The target was the copper chaperone CopZ: MEKAILKVEGMSCSHCEKAVKNAAGSIDGVKSVEVDLSAKTVTVEYDPNAASLDAICDAIEDQGYDVERP

The starting design was a 94-residue minibinder: PSKEEQFVSAARRLKEETIRHMEKIKKSPRAEKLAYLLIQLIDWFLETRDENAVPGIIFAIMKLREALEKAGLSPEMQRILERTKKELERILNQ

The site on CopZ ran from strand residue Glu9 through a loop bearing Gly10, Ser12 and Cys13 to helical Ser14 and His15. Beside it lay helical Glu61, Asp62 and Gln63, loop residue Gly64, and strand residues Tyr65 and Asp66. The binder met this surface with its second and third helices. Every structure here was computed, and every verdict on binding came from a prediction about the interface, not from a measurement.

Round one tried Gln40→Val in the binder's second helix, where the glutamine grazed the target's His15. The swap was predicted to impair binding severely, and no reliable pose emerged. So light a contact hardly explained that, though valine, branched at its beta carbon, may have suited the helix poorly.

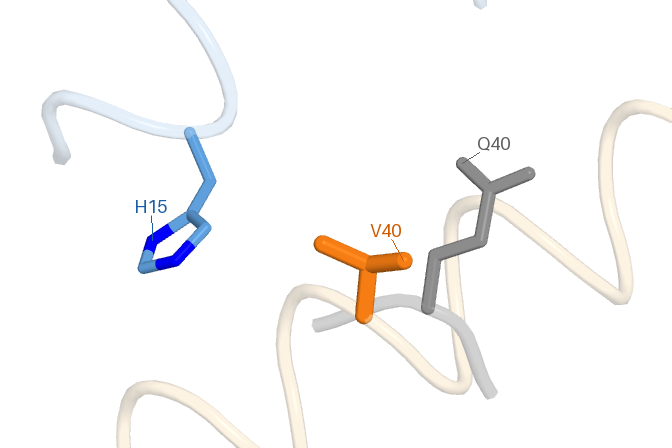
Gln40→Val beside the target's His15, with the old side chain gray, the new one orange and target residues blue. Only one of the repeated predictions is pictured each time, with dashes for its possible hydrogen bonds; the text counts only contacts that most of the models share.

Next came Phe59→Leu in the third helix, replacing a ring that rested against the target's Glu9 and Gly10. This ranked far worse, with no dependable placement. Glycine leaves backbone exposed, and a flat ring probably covered it better than leucine could.

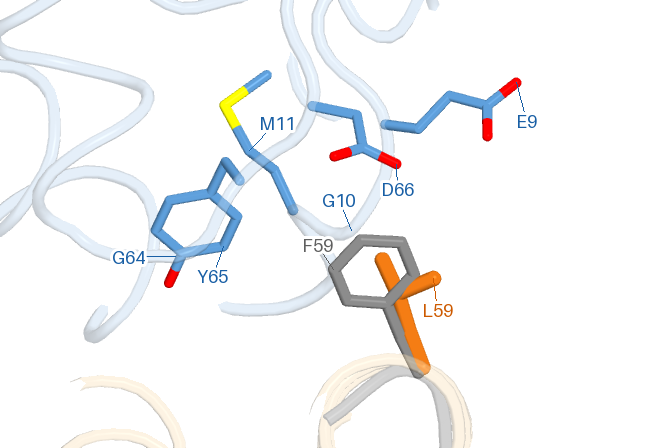
Phe59→Leu with the target's Glu9, Gly10 and Gly64 to Asp66.

Lys63→Tyr changed a third-helix residue that formed a salt bridge with the target's Asp66. The variant scored far below the incumbent, and its pose was uncertain. Neutral tyrosine presumably could not replace the charge pairing.

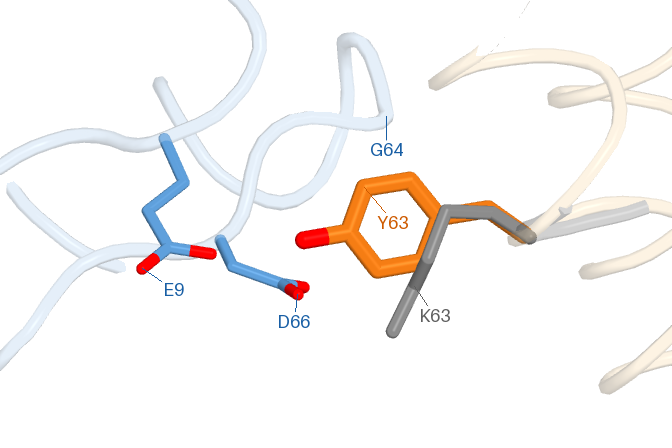
Lys63→Tyr with the target's Glu9, Gly64 and Asp66.

Round four combined Leu41→Phe + Phe59→Leu. The binder's Leu41, in the second helix, brushed the target's Cys13, His15 and Cys16, while Phe59 covered Glu9 and Gly10. Affinity was expected to fall sharply, and no convincing complex formed. Leu59 had already done as much alone, so little was learned about Phe41.

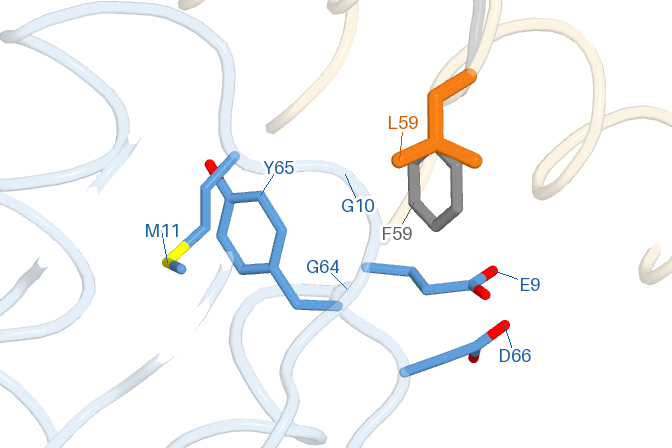
Phe59→Leu, one of the paired swaps, near the target's Glu9, Gly10 and Asp66.

Trp44→Phe shrank a second-helix ring that leaned on the target's His15. It ranked better and became the incumbent. Phe44 touched both Cys13 and His15, and the binder's Leu41 now also settled against His15. The smaller ring apparently fitted this corner more closely.

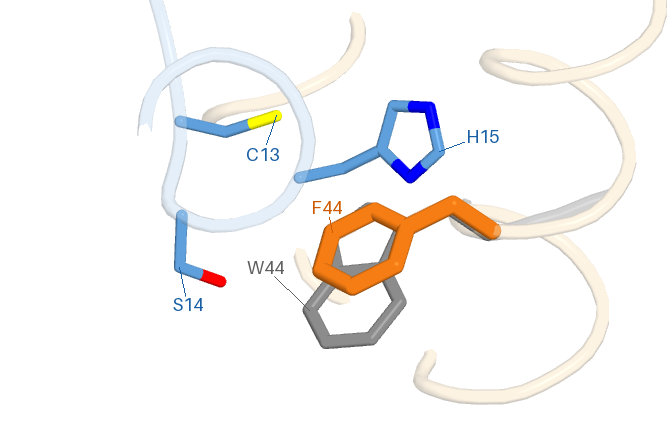
Trp44→Phe with the target's Cys13, Ser14 and His15.

Round six brought Met22→Leu + Leu37→Arg. The binder's Met22, in the first helix, had no lasting target contact, whereas Leu37, in the second, lay against the target's Gly64 and Tyr65. The pair was predicted to improve binding greatly, and both swaps were kept.

Arg37 lay along the target's Gln63 and hydrogen-bonded to it, while Leu22 stayed off the interface. The binder's Arg30 traded its salt bridge with Asp66 for a hydrogen bond to the backbone of Glu61, and Phe59 gained contact with Asp66. The interface seemed to have resettled, but neither swap could be credited alone.

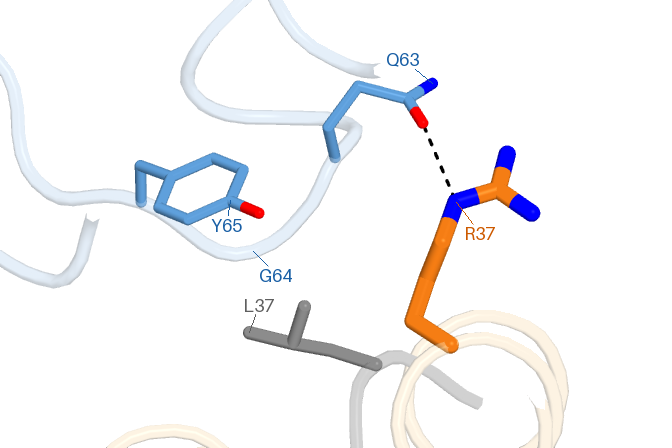
Leu37→Arg with the target's Gln63, Gly64 and Tyr65.

In Arg30→Asn + Lys63→Asn, the second-helix arginine had been hydrogen-bonding to the backbone of the target's Glu61 and Asp62, and the lysine pairing with Asp66. The result ranked far worse and lacked a trustworthy pose. Two short, neutral side chains probably offered neither the reach nor the charge for this acidic patch.

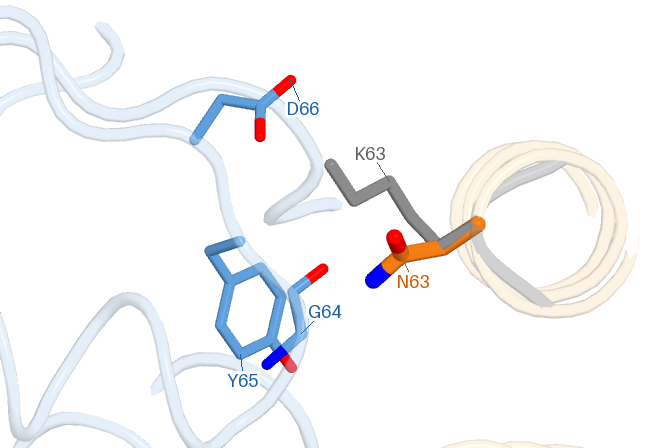
Lys63→Asn with the target's Gly64, Tyr65 and Asp66.

Round eight tried Ala53→Ile + Pro55→Glu in the third helix, where alanine nestled against the target's Cys13 and proline against Ser12. The design scored far below the incumbent and could not be placed reliably. Crowding at the loop or loss of proline's rigid shape might have been responsible.

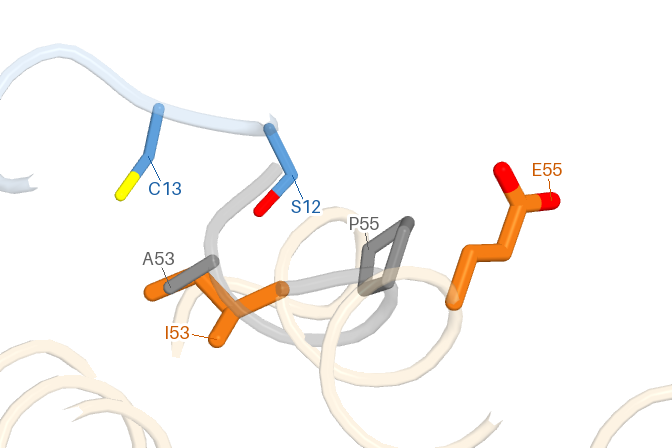
Ala53→Ile + Pro55→Glu with the target's Ser12 and Cys13.

Arg30→Val + Phe44→Asn altered the binder's link to the Glu61 and Asp62 backbone together with its ring against Cys13 and His15. These swaps were expected to reduce affinity greatly, and the pose became doubtful. Valine's side chain cannot hydrogen-bond and asparagine offers little nonpolar surface, so either could have mattered.

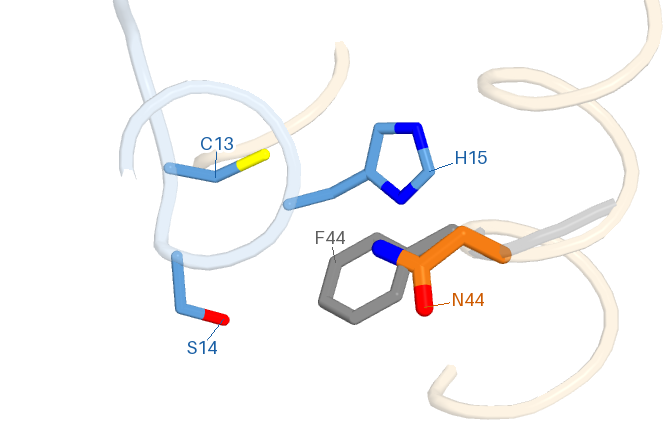
Phe44→Asn with the target's Cys13, Ser14 and His15.

Round ten paired Ala53→Met + Phe59→Trp, enlarging the binder residue beside Cys13 and the ring over Glu9, Gly10 and Asp66. The prediction was for severely impaired binding, without a settled pose. Methionine may have crowded the loop, as isoleucine might have earlier, but the round could not separate the two swaps.

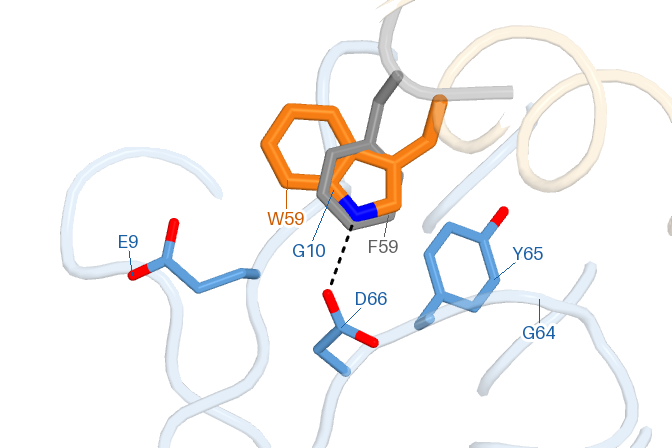
Phe59→Trp with the target's Glu9, Gly10 and Gly64 to Asp66.

Lys33→Glu + Gln40→Met followed, both in the second helix. The lysine rested on the target's Asp62 and formed a salt bridge with it, and the glutamine skimmed His15. This variant ranked far worse, with no credible docking. Facing acid with acid was the likelier cause, leaving methionine's part unclear.

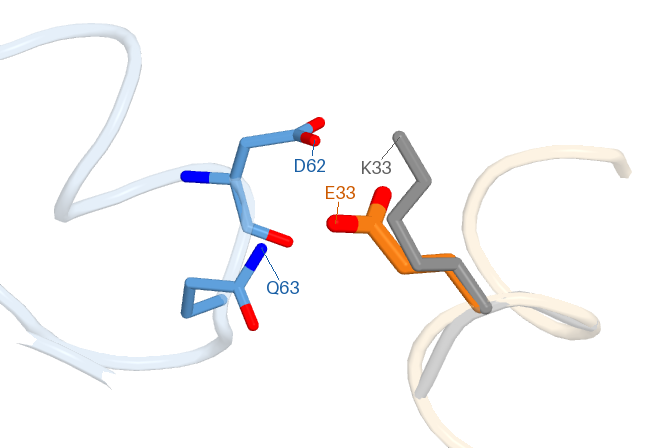
Lys33→Glu with the target's Asp62 and Gln63.

Gly56→Pro changed a third-helix residue whose backbone hydrogen-bonded to the target's Ser12. It scored far below the incumbent, and no firm pose was found. Proline lacks an amide hydrogen and adds a ring, so it probably disrupted this close approach.

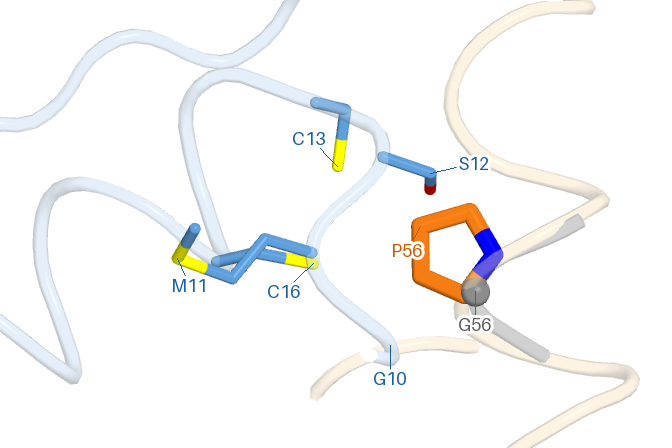
Gly56→Pro with the target's Gly10 to Cys13 and Cys16.

Round thirteen made the single swap Arg30→Gln, at the binder's contact with the backbone of Glu61 and Asp62. A large drop in affinity was expected, and the binder's placement was unresolved. Glutamine can donate hydrogen bonds, so arginine's length and charge seemed to count, perhaps because carbonyls at a helix's end welcome a cation.

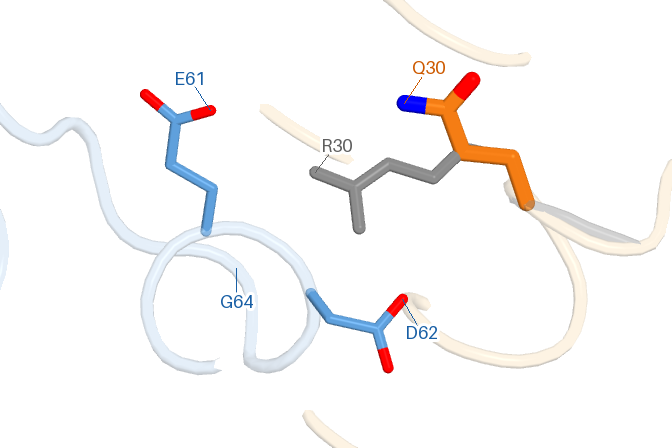
Arg30→Gln with the target's Glu61, Asp62 and Gly64.

Lys33→Glu was then tried alone, replacing the salt-bridge partner of the target's Asp62. It ranked far worse and gave no reliable complex. The charge reversal was therefore sufficient without Met40, most plausibly through repulsion.

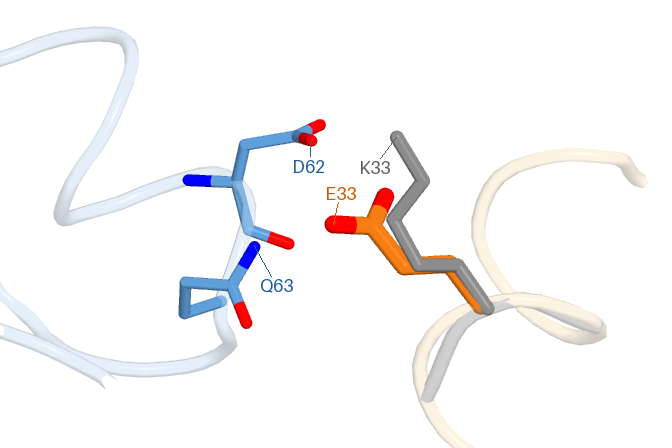
Lys33→Glu on its own, beside the target's Asp62 and Gln63.

Round fifteen joined Gln40→Glu + Phe59→Trp. The glutamine lightly touched the target's His15, and the phenylalanine spanned Glu9, Gly10 and Asp66. This design scored above the incumbent and replaced it.

Trp59 kept those contacts and added a hydrogen bond to the backbone of Gly64, something an indole can do and a phenyl ring cannot. Glu40 still only grazed His15, while the binder's Leu41 gained contact with Cys16. The new bond was a plausible contributor, though Glu40 may have helped. Tryptophan's acceptance here also cast suspicion on Met53 in round ten.

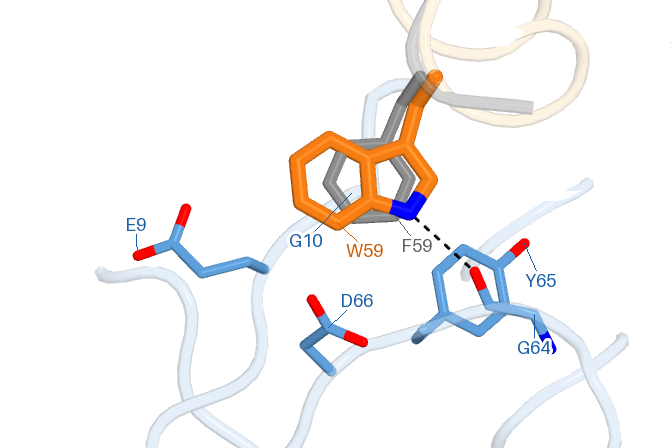
Phe59→Trp near the target's Glu9, Gly10, Gly64 and Asp66.

Arg37→Ser + Trp59→Val replaced the binder's hydrogen-bonding partners for Gln63 and Gly64, the latter also covering Glu9, Gly10 and Asp66. Binding was predicted to suffer badly, and no clear pose remained. Both side chains were much smaller, and the loss of the ring echoed the result with Leu59.

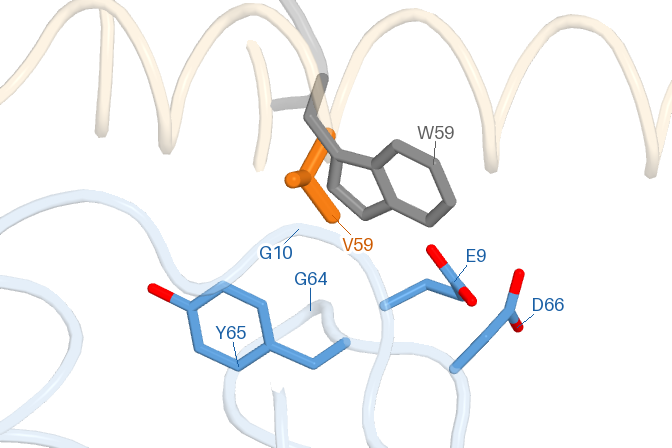
Trp59→Val with the target's Glu9, Gly10 and Gly64 to Asp66.

Round seventeen tried Arg37→Leu + Ala60→Lys. The arginine touched and hydrogen-bonded to the target's Gln63, while the third-helix alanine had no persistent contact. The pair was expected to enhance affinity, and it became the incumbent.

Leu37 still lay against Gln63, and Lys60 hydrogen-bonded to that residue's backbone and to Tyr65. The binder's Pro55 made steady contact with Ser12, while Leu41 lost Cys16. Lysine may have taken over the polar role near Gln63. The swaps were not separated, but arginine was evidently dispensable in this setting.

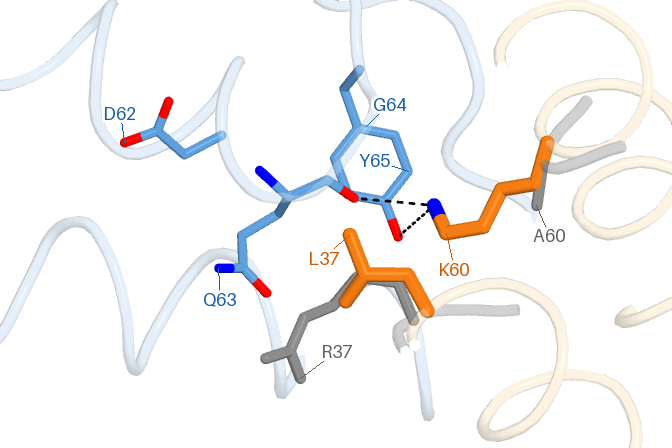
Arg37→Leu + Ala60→Lys with the target's Asp62 to Tyr65.

Phe44→Ile exchanged the binder's ring against Cys13 and His15 for a branched chain. It scored far below the incumbent. Ile44 retained His15 but lost Cys13, and the binder's Glu40 moved against His15. Being hydrophobic was apparently not enough, and phenylalanine's shape seemed better suited to spanning both residues.

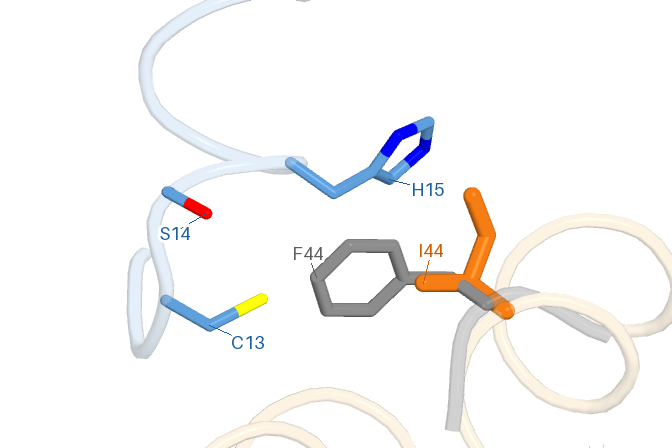
Phe44→Ile with the target's Cys13, Ser14 and His15.

Glu40→Thr + Lys63→Asn changed the binder's glancing contact with His15 and its salt bridge to Asp66. The variant ranked far worse, with no dependable pose. Threonine is beta-branched like the earlier valine, and asparagine removed the charge, so either or both could have been responsible.

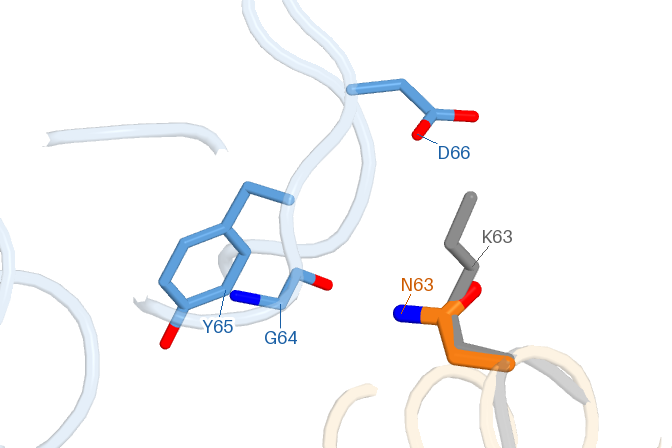
Lys63→Asn beside the target's Gly64, Tyr65 and Asp66.

The best design overall came from round seventeen and ranked far better than the start, with a confidently predicted interface. It carried Met22→Leu + Gln40→Glu + Trp44→Phe + Phe59→Trp + Ala60→Lys, with position 37 back at leucine.

Its sequence was: PSKEEQFVSAARRLKEETIRHLEKIKKSPRAEKLAYLLIELIDFFLETRDENAVPGIIWKIMKLREALEKAGLSPEMQRILERTKKELERILNQ

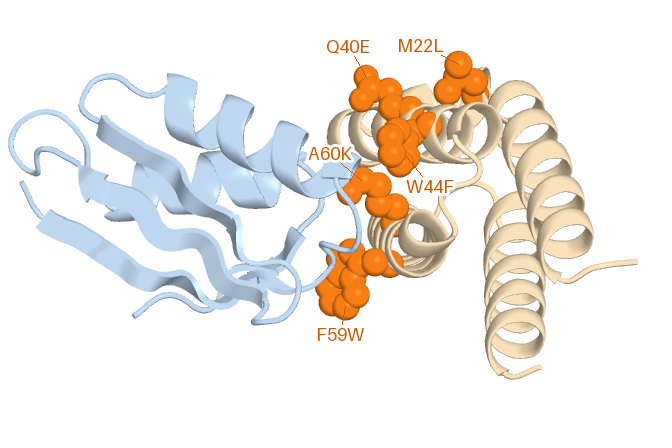
The final complex, with CopZ pale blue, the binder pale orange and side chains that differ from the start as orange spheres.

Against CopZ, the predictions favored two aromatic anchors on the binder: phenylalanine at 44 across the target's Cys13 and His15, and a ring at 59 over Glu9, Gly10 and Asp66, with tryptophan also reaching the Gly64 backbone. They favored long, positive side chains along the acidic edge, with binder Arg30 at the Glu61 backbone, Lys33 at Asp62 and Lys63 at Asp66. Lys60, meeting Gln63 and Tyr65, belonged to the best combination, as did leucines at 37 and 41 against Gln63 and His15.

At the target's Ser12 loop, the predictions favored keeping the binder's Gly56 and Asn52, with their backbone hydrogen bonds, and less certainly Ala53 and Pro55. They disfavored nonaromatic residues at 44 or 59, loss of positive charge at 30, 33 or 63, proline at 56 and valine at 40. Extra bulk at 53 also looked unwelcome, though it was only ever tried alongside another swap.